Designing a minibinder against a PD-(D/E)XK endonuclease-like domain

An aspartate in a loop between two strands is the landmark of this site on a PD-(D/E)XK endonuclease-like domain-containing protein. Nearby lie valines, a helix bearing tyrosines and the end of the target chain. The structures and binding effects described here are computed estimates, and only experiments could confirm them.

Target sequence: MSIRHNCESSGCYIKKQTPDWGFLDNSFSGKIKISDMDGMVEANGHLLILEWKREGVAISDGQRIMFEKITTNSRITVYVIFGDPEYSIPKHIKIYKDGVIVNDKECAAENLKNYCTYWEKSVRELITDN

Starting binder, 75 residues: SPEMERTVRRVERIARSGGPMSRSAPSALRRYRRVMAHESESPLMQELKDQASNALRNIVRRSEEDDAEERRRRQ

Structure prediction before any mutation:
């Protein structure tokens, strides 16, 4: 996974507010590249990563492996939110924790708000990994 | 439940096995035990219990898939 900003030439209109990290692509072995994140939240030393996908777009094999690895024996949780990110309309969620999917179901905006609240409460006061 | 007791024991074996899922098993077990010890019936706690149970089930499923794949390669 990598950030791609390839619209410098013609026909493409992109507002240049996101850094182009392409100059670092060769700093890593193999096919490792810098990824962007759609969102992240920290609470009590735990990290929630939020990743949007449009409906019908699958989690790539590379992303799946990454989500499994970073949530294994760690303080990281990943919410993969399928829907329409332009209008902030979630439809479905997959949650990675402990190296596996722990939730895979329909998800409207109110459900997502609850999941975020539940995550924060769980890492602050109810359940910790320490 | 008897089903989840069997699942916990399978994950405990997976944790000791050195196989692909052995690294996920300890934290999932700790989380499951912590969550199931809570007496709360709140929607928050029920969601956490469901997630912890699903983690264990999915660790077992992935381990069984890996084992089946290994057997096919040996034949």
């Amino acid at each position: 996974m990598s950030i791609r900003h390839n619209c410098e030439s013609s026909g493409c209109y992109i507002k240049k507010q996101t850094p182009d990290w392409g100059f670092l692509d060769n700093s890593f072995s193999g096919k490792i590249k810098i990824s962007d994140m759609d969102g992240m939240v920290e609470a009590n030393g735990h990290l929630l990563i939020l990743e949007w996908k449009r409906e019908g777009v699958a989690i790539s094999d590379g992303q799946r492996i990454m989500f499994e690895k970073i949530t294994t024996n760690s303080r990281i949780t990943v919410y993969v939110i399928f829907g329409d990110p332009e209008y902030s309309i979630p439809k479905h969620i997959k949650i990675y924790k402990d190296g596996v999917i722990v939730n895979d179901k329909e998800c409207a905006a109110e459900n997502l708000k609850n999941y975020c609240t539940y995550w924060e409460k769980s890492v602050r006061e109810l359940i910790t990994d320490n | 439940s008897p089903e989840m007791e069997r699942t916990v024991r399978r994950v405990e074996r997976i944790a000791r096995s050195g196989g692909p899922m052995s690294r996920s098993a300890p934290s999932a077990l700790r989380r499951y035990r912590r969550v199931m010890a809570h007496e709360s019936e709140s929607p928050l706690m029920q969601e956490l219990k469901d997630q912890a149970s699903n983690a264990l089930r999915n660790i077992v499923r992935r381990s069984e898939e890996d084992d089946a794949e290994e057997r096919r390669r040996r034949q």

At the start, the binder's second helix meets target Asp98 and the tail from Leu126 to Asp129. Its third helix runs from target Tyr115 and Tyr118 along the strand holding Val100 to Asn103. Each round mutates the working design, the best binder so far, and is compared with it.

Round 1 puts aspartate in place of Ser27 and glutamate in place of Asp50, and the pair is predicted to be beneficial. Asp50, in the third helix, has no lasting contact, whereas the longer Glu50 reaches a salt bridge with target Lys105. In the second helix, Asp27 gives up serine's hydrogen bond to target Asp98 and sets a like charge beside it, while binder Ser24 loses its hydrogen bond to target Thr72. The salt bridge is the easier explanation, but this round cannot separate the two mutations. Both enter the working design.

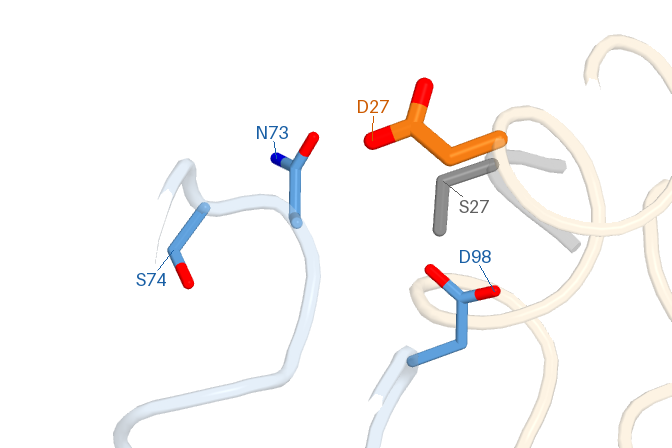
Aspartate in place of Ser27 near target Asn73, Ser74 and Asp98, with the old side chain gray, the new one orange and target residues blue. The close-ups each come from a single predicted structure, whose polar contacts are dashed; the description keeps to bonds found in a majority of the models.

Round 2 tries aspartate in place of Ser24, and predicted affinity falls sharply. The serine, in the second helix, hydrogen bonds to the backbone of target Asp98. Aspartate trades that bond for contact and a hydrogen bond with target Thr72. The backbone bond may be the more valuable one, and another negative charge near target Asp98 and binder Asp27 could add to the cost. Ser24 stays.

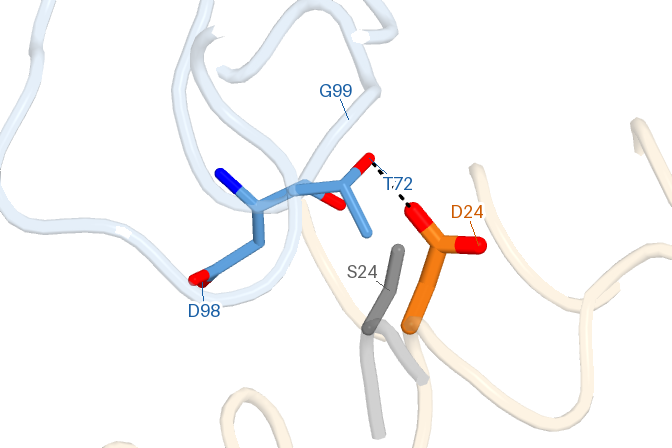
Aspartate in place of Ser24, with target Thr72, Asp98 and Gly99.

In round 3, tyrosine in place of Glu47 is predicted to stabilize the complex. This third-helix glutamate lies against target Tyr115 and Tyr118, with a hydrogen bond to Asn103 and a salt bridge to Lys105. Tyrosine keeps the aromatic neighbors and exchanges those polar links for a hydrogen bond to target Tyr79, while binder Gln51 picks up a bond to Asn103. A ring probably suits this aromatic patch better than a carboxylate, especially with binder Glu50 available to pair with Lys105. Tyr47 is carried forward.

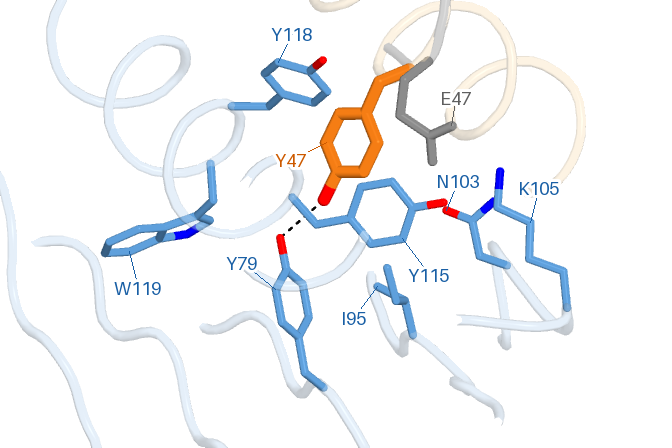
Tyrosine in place of Glu47, with target Tyr79, Asn103, Lys105, Tyr115 and Tyr118.

Round 4 combines histidine in place of Leu44 with valine in place of Tyr47, for a predicted loss. Like the leucine, His44 rests against target Tyr118 and Lys121, and it adds a hydrogen bond to the Tyr118 backbone. Val47 still touches target Tyr115 and Tyr118 but cannot hydrogen bond to Tyr79. Losing the ring and hydroxyl is a plausible cause, though the more polar residue at 44 may share the blame. Neither is kept.

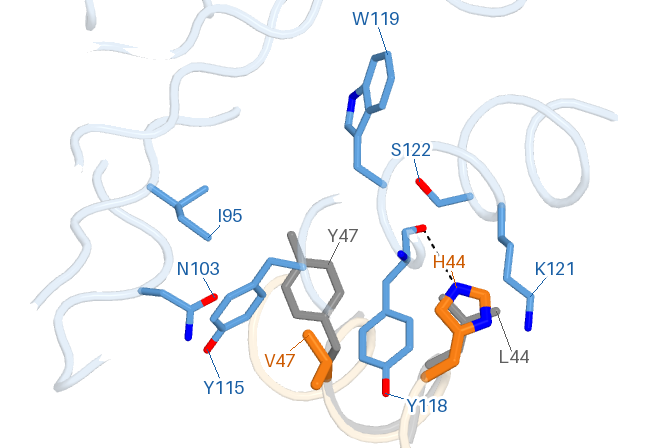
Valine in place of Tyr47 and histidine in place of Leu44, with target Tyr115, Tyr118, Trp119 and Lys121.

With histidine in place of Ser24 and tyrosine in place of Asn58, round 5 gives weaker predicted binding. His24 touches target Gly99 and Val100 but lacks serine's bond to the Asp98 backbone. Tyr58, in the third helix, lies against target Val100 and Ile101 without asparagine's bond to the Ile101 backbone. Both mutations replace a backbone hydrogen bond with bulk, which seems a poor trade even though binder Arg34 gains a salt bridge to target Asp129. The working design is unchanged.

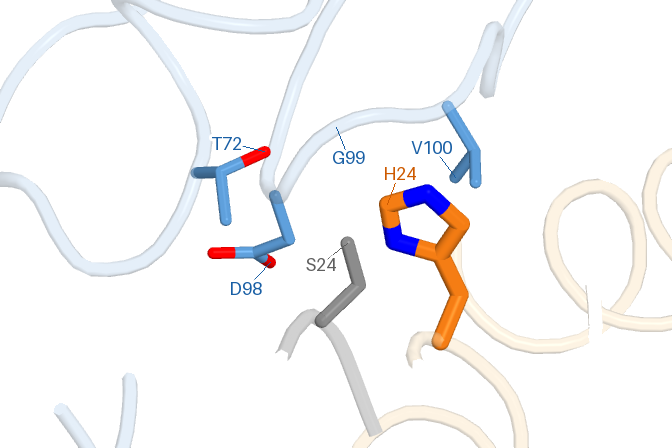
Histidine in place of Ser24, with target Thr72, Asp98, Gly99 and Val100.

Round 6 puts alanine in place of Gln46 and is predicted to be neutral. Neither residue holds a contact with the target from this third-helix position, and both sit comfortably in helices, so little change is understandable. Gln46 remains.

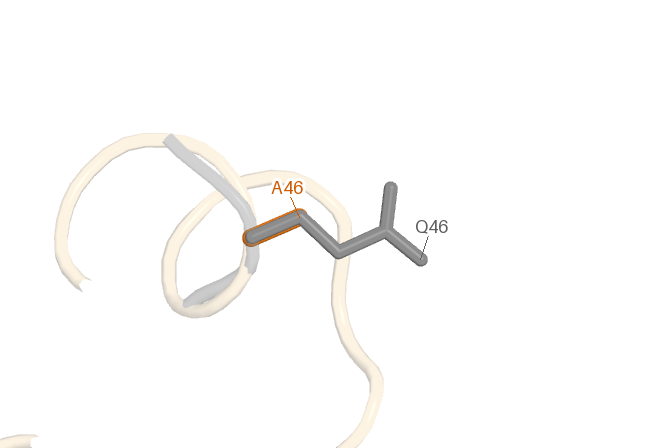
Alanine in place of Gln46, with no target residue close enough to be drawn.

Serine in place of Gly19, in round 7, leaves predicted affinity about the same. The position is in a binder loop and makes no persistent target contact before or after. The loop apparently tolerates a small side chain, but the mutation is not adopted.

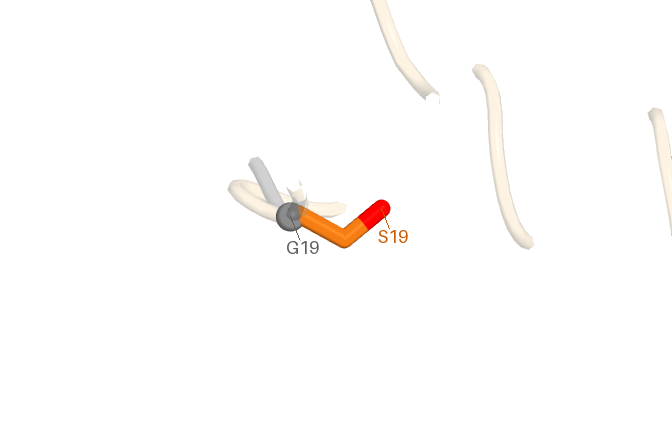
Serine in place of Gly19, with no target residue near enough to show.

Round 8 brings valine in place of both Met21 and Ala55, a combination predicted to be strongly deleterious. Met21, in a loop, only grazes target Val100, and Val21 loses that touch. Ala55, in the third helix, just brushes target Asp98, Val100 and Val102, while Val55 presses against Asp98 and Val102. Binder Ala28 and Ile59 lose their contacts with target Asp98 and Val100, respectively. The branched side chain at 55 may wedge the surfaces apart, although its effect is not isolated. Both mutations are dropped.

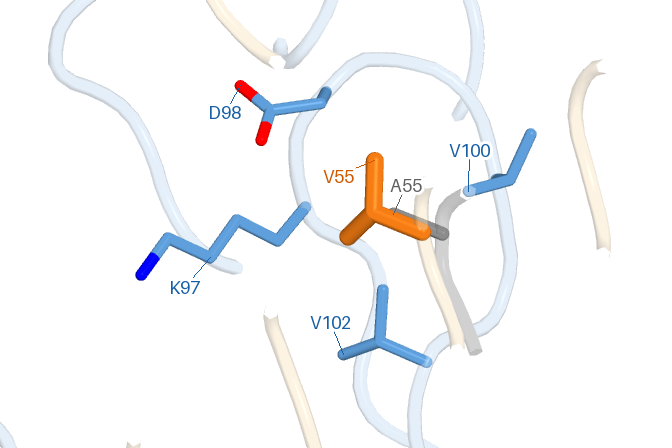
Valine in place of Ala55, with target Lys97, Asp98, Val100 and Val102.

In round 9, arginine in place of Met36 yields a predicted gain. Neither side chain engages the target from this second-helix position, so direct contacts do not explain it. Elsewhere, binder Arg30 comes to rest against target Asn130, Arg31 against Asp98, and Leu44 against Ile127, which suggests a subtle change in how the binder sits. Arg36 joins the working design.

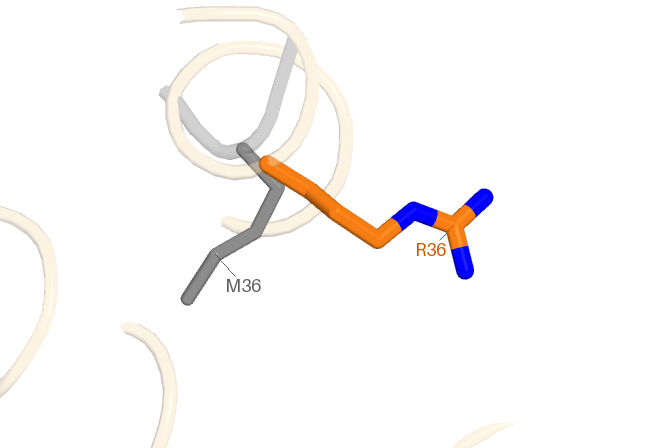
Arginine in place of Met36, with no target residue within drawing range.

Round 10 puts glutamate in place of Tyr47, and predicted binding is much weaker. Glutamate recovers its links to target Asn103 and Lys105 but loses the hydrogen bond to Tyr79. Farther off, binder Arg31 loses its salt bridge to target Asp129 and its close fit against Asp98 and Thr128. This reversal agrees with round 3, and tyrosine stays.

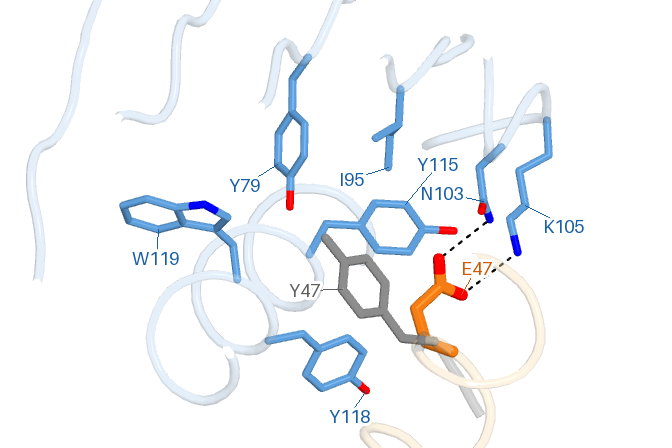
Glutamate in place of Tyr47, with target Tyr79, Asn103, Lys105, Tyr115 and Tyr118.

Round 11 pairs tyrosine in place of Arg30 with glutamine in place of Arg31, and is predicted to destabilize the complex severely. In the second helix, Arg30 hydrogen bonds to the backbone of target Thr128 and touches Asn130, while Tyr30 makes no lasting contact. Arg31, despite the nearby positive charge of target Lys97, forms salt bridges with Asp98 and Asp129, whereas Gln31 merely skims Leu126. This acidic region probably needs long, positive side chains, though the share of each arginine is unknown. Both arginines are retained.

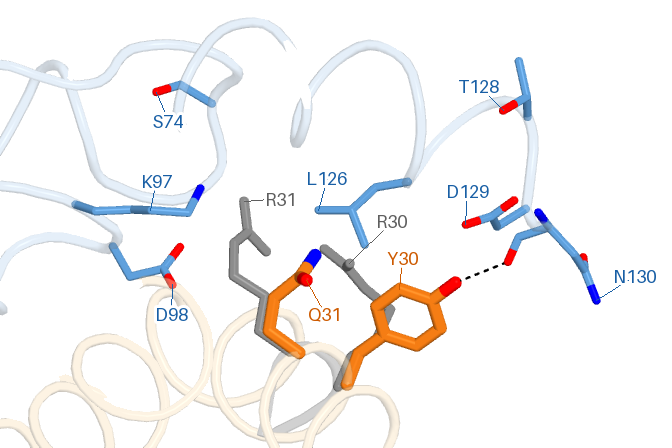
Glutamine in place of Arg31 and tyrosine in place of Arg30, with target Lys97, Asp98, Thr128, Asp129 and Asn130.

Histidine in place of Gln51 and threonine in place of Ala55 give a large predicted loss in round 12. His51 preserves glutamine's contacts with target Val102 and Asn103, including the hydrogen bond, and also reaches Ile95. Thr55 presses on target Asp98 and Val102, as valine does, and binder Ala28 again parts from Asp98. The recurrence points to crowding at 55, but both substitutions there come with a second mutation. Neither mutation is carried forward.

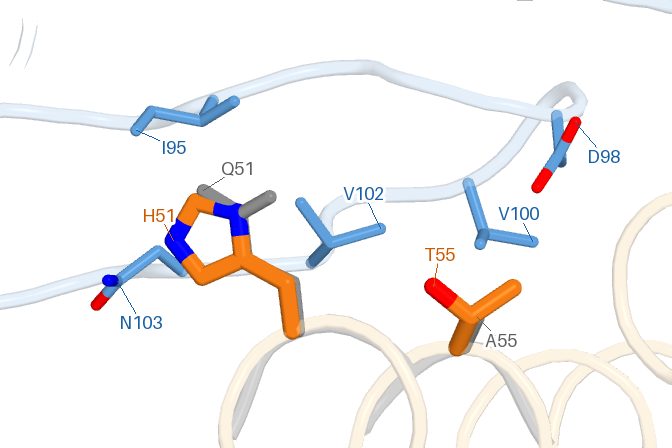
Histidine in place of Gln51 and threonine in place of Ala55, with target Ile95, Asp98, Val102 and Asn103.

Round 13 tests serine in place of Asp27, and predicted affinity falls. Serine restores the hydrogen bond to target Asp98 and removes the like charge, so the local contacts do not account for the result. However, binder Arg30 loses contact with target Asn130, and Arg31 loses its salt bridge to Asp129. Asp27 lies about one helical turn from these arginines and may help orient them. It stays in the working design.

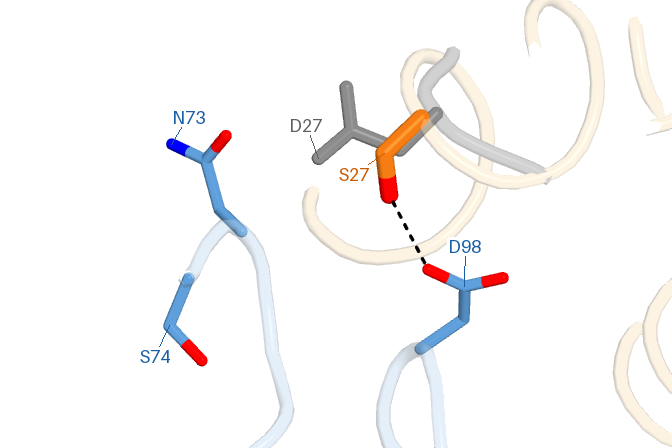
Serine in place of Asp27, with target Asn73, Ser74 and Asp98.

In round 14, threonine in place of Arg34 and lysine in place of Glu50 are together predicted to be deleterious. Arg34 reaches from the second helix to hydrogen bond with the backbone of target Leu126 and Asp129, while the short threonine hardly meets Leu126. Glu50 has a hydrogen bond to target Asn103 and a salt bridge to Lys105, and Lys50, now sharing the charge of Lys105, makes neither. Either change could explain the result, and both are discarded.

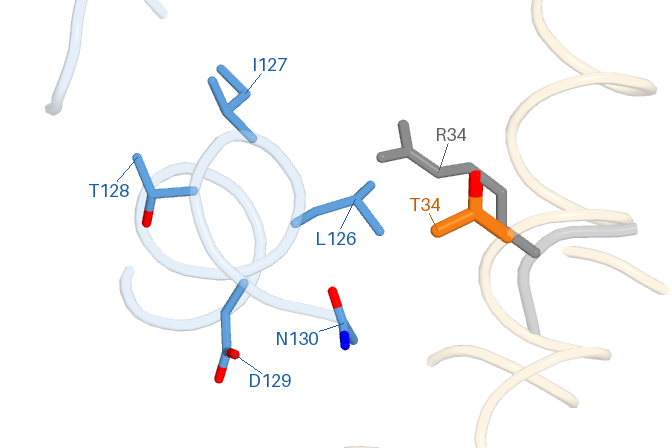
Threonine in place of Arg34, with target Leu126, Ile127, Thr128 and Asp129.

Round 15 puts asparagine in place of Ala28, and predicted binding is far weaker. The alanine's methyl group sits directly against target Asp98. Asparagine makes a hydrogen bond to that residue's backbone, but binder Ser24 loses its own bond there and Arg31 no longer fits closely against Asp98. The larger side chain appears to disrupt more than it adds, so Ala28 remains.

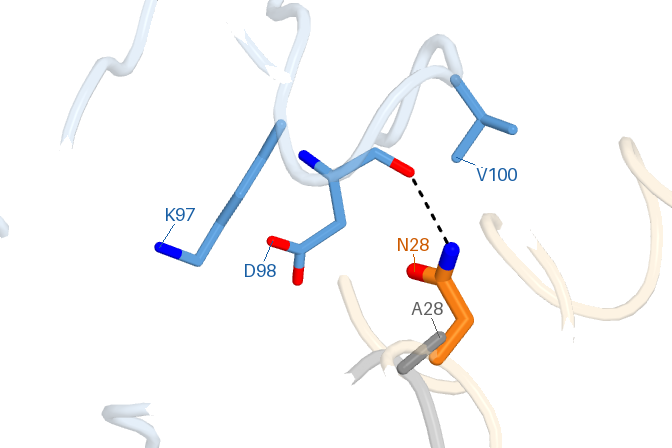
Asparagine in place of Ala28, with target Lys97, Asp98 and Val100.

Round 16 introduces proline in place of Leu44 and aspartate in place of Asn58, with a steep predicted loss. Pro44 keeps contact with target Tyr118 and Lys121 but loses Ile127. Asp58 retains the hydrogen bond to the target Ile101 backbone while adding a negative charge. New contacts form around position 44, but binder Ser24 and Ala28 both lose hold of target Asp98. Proline may reshape the start of the third helix and shift the binder, though the aspartate could also contribute. Neither is kept.

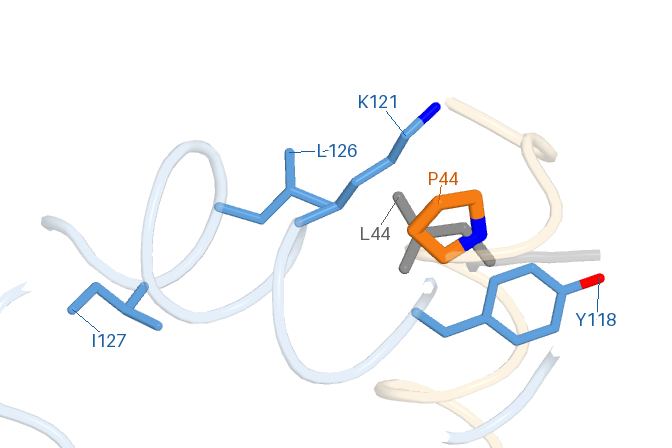
Proline in place of Leu44, with target Tyr118, Lys121, Leu126 and Ile127.

The best design overall is the one from round 9, carrying Asp27, Arg36, Tyr47 and Glu50. Its predicted binding is much stronger than that of the starting binder, and its interface is modelled with confidence.

Final binder: SPEMERTVRRVERIARSGGPMSRSAPDALRRYRRVRAHESESPLMQYLKEQASNALRNIVRRSEEDDAEERRRRQ

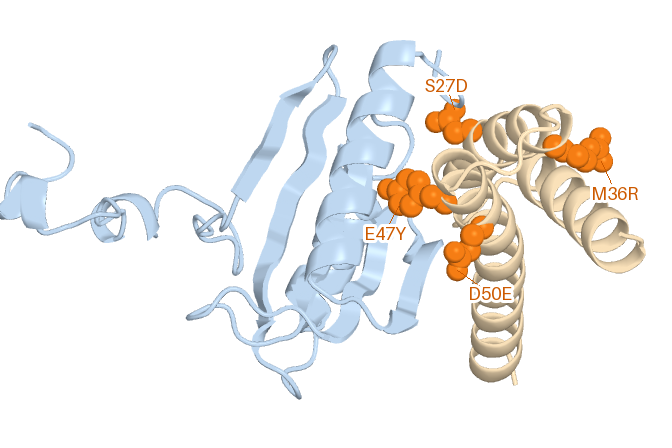
The whole final complex, with the target pale blue, the binder pale orange and the side chains that differ from the start as orange spheres.

Around target Asp98, the predictions favor small side chains: serine at binder position 24 for the backbone hydrogen bond, alanine at 28 and probably alanine at 55. Toward Asp98 and the target's tail, they favor arginines at 30, 31 and 34, although these are only tested in paired mutations. Aspartate at 27 and arginine at 36 appear to help indirectly.

Along the third helix, the clearest predicted preference is tyrosine at 47, set against target Tyr115 and Tyr118 and hydrogen bonded to Tyr79. Less certainly, the predictions favor leucine at 44, glutamate at 50 facing target Lys105, and glutamine at 51 and asparagine at 58 for hydrogen bonds along the target strand. Positions 19 and 46 tolerate the substitutions tried. The changes to avoid, on these predictions, are added bulk near target Asp98, an acidic residue at 24 or 47, and loss of the arginines, even when a replacement offers a new contact of its own.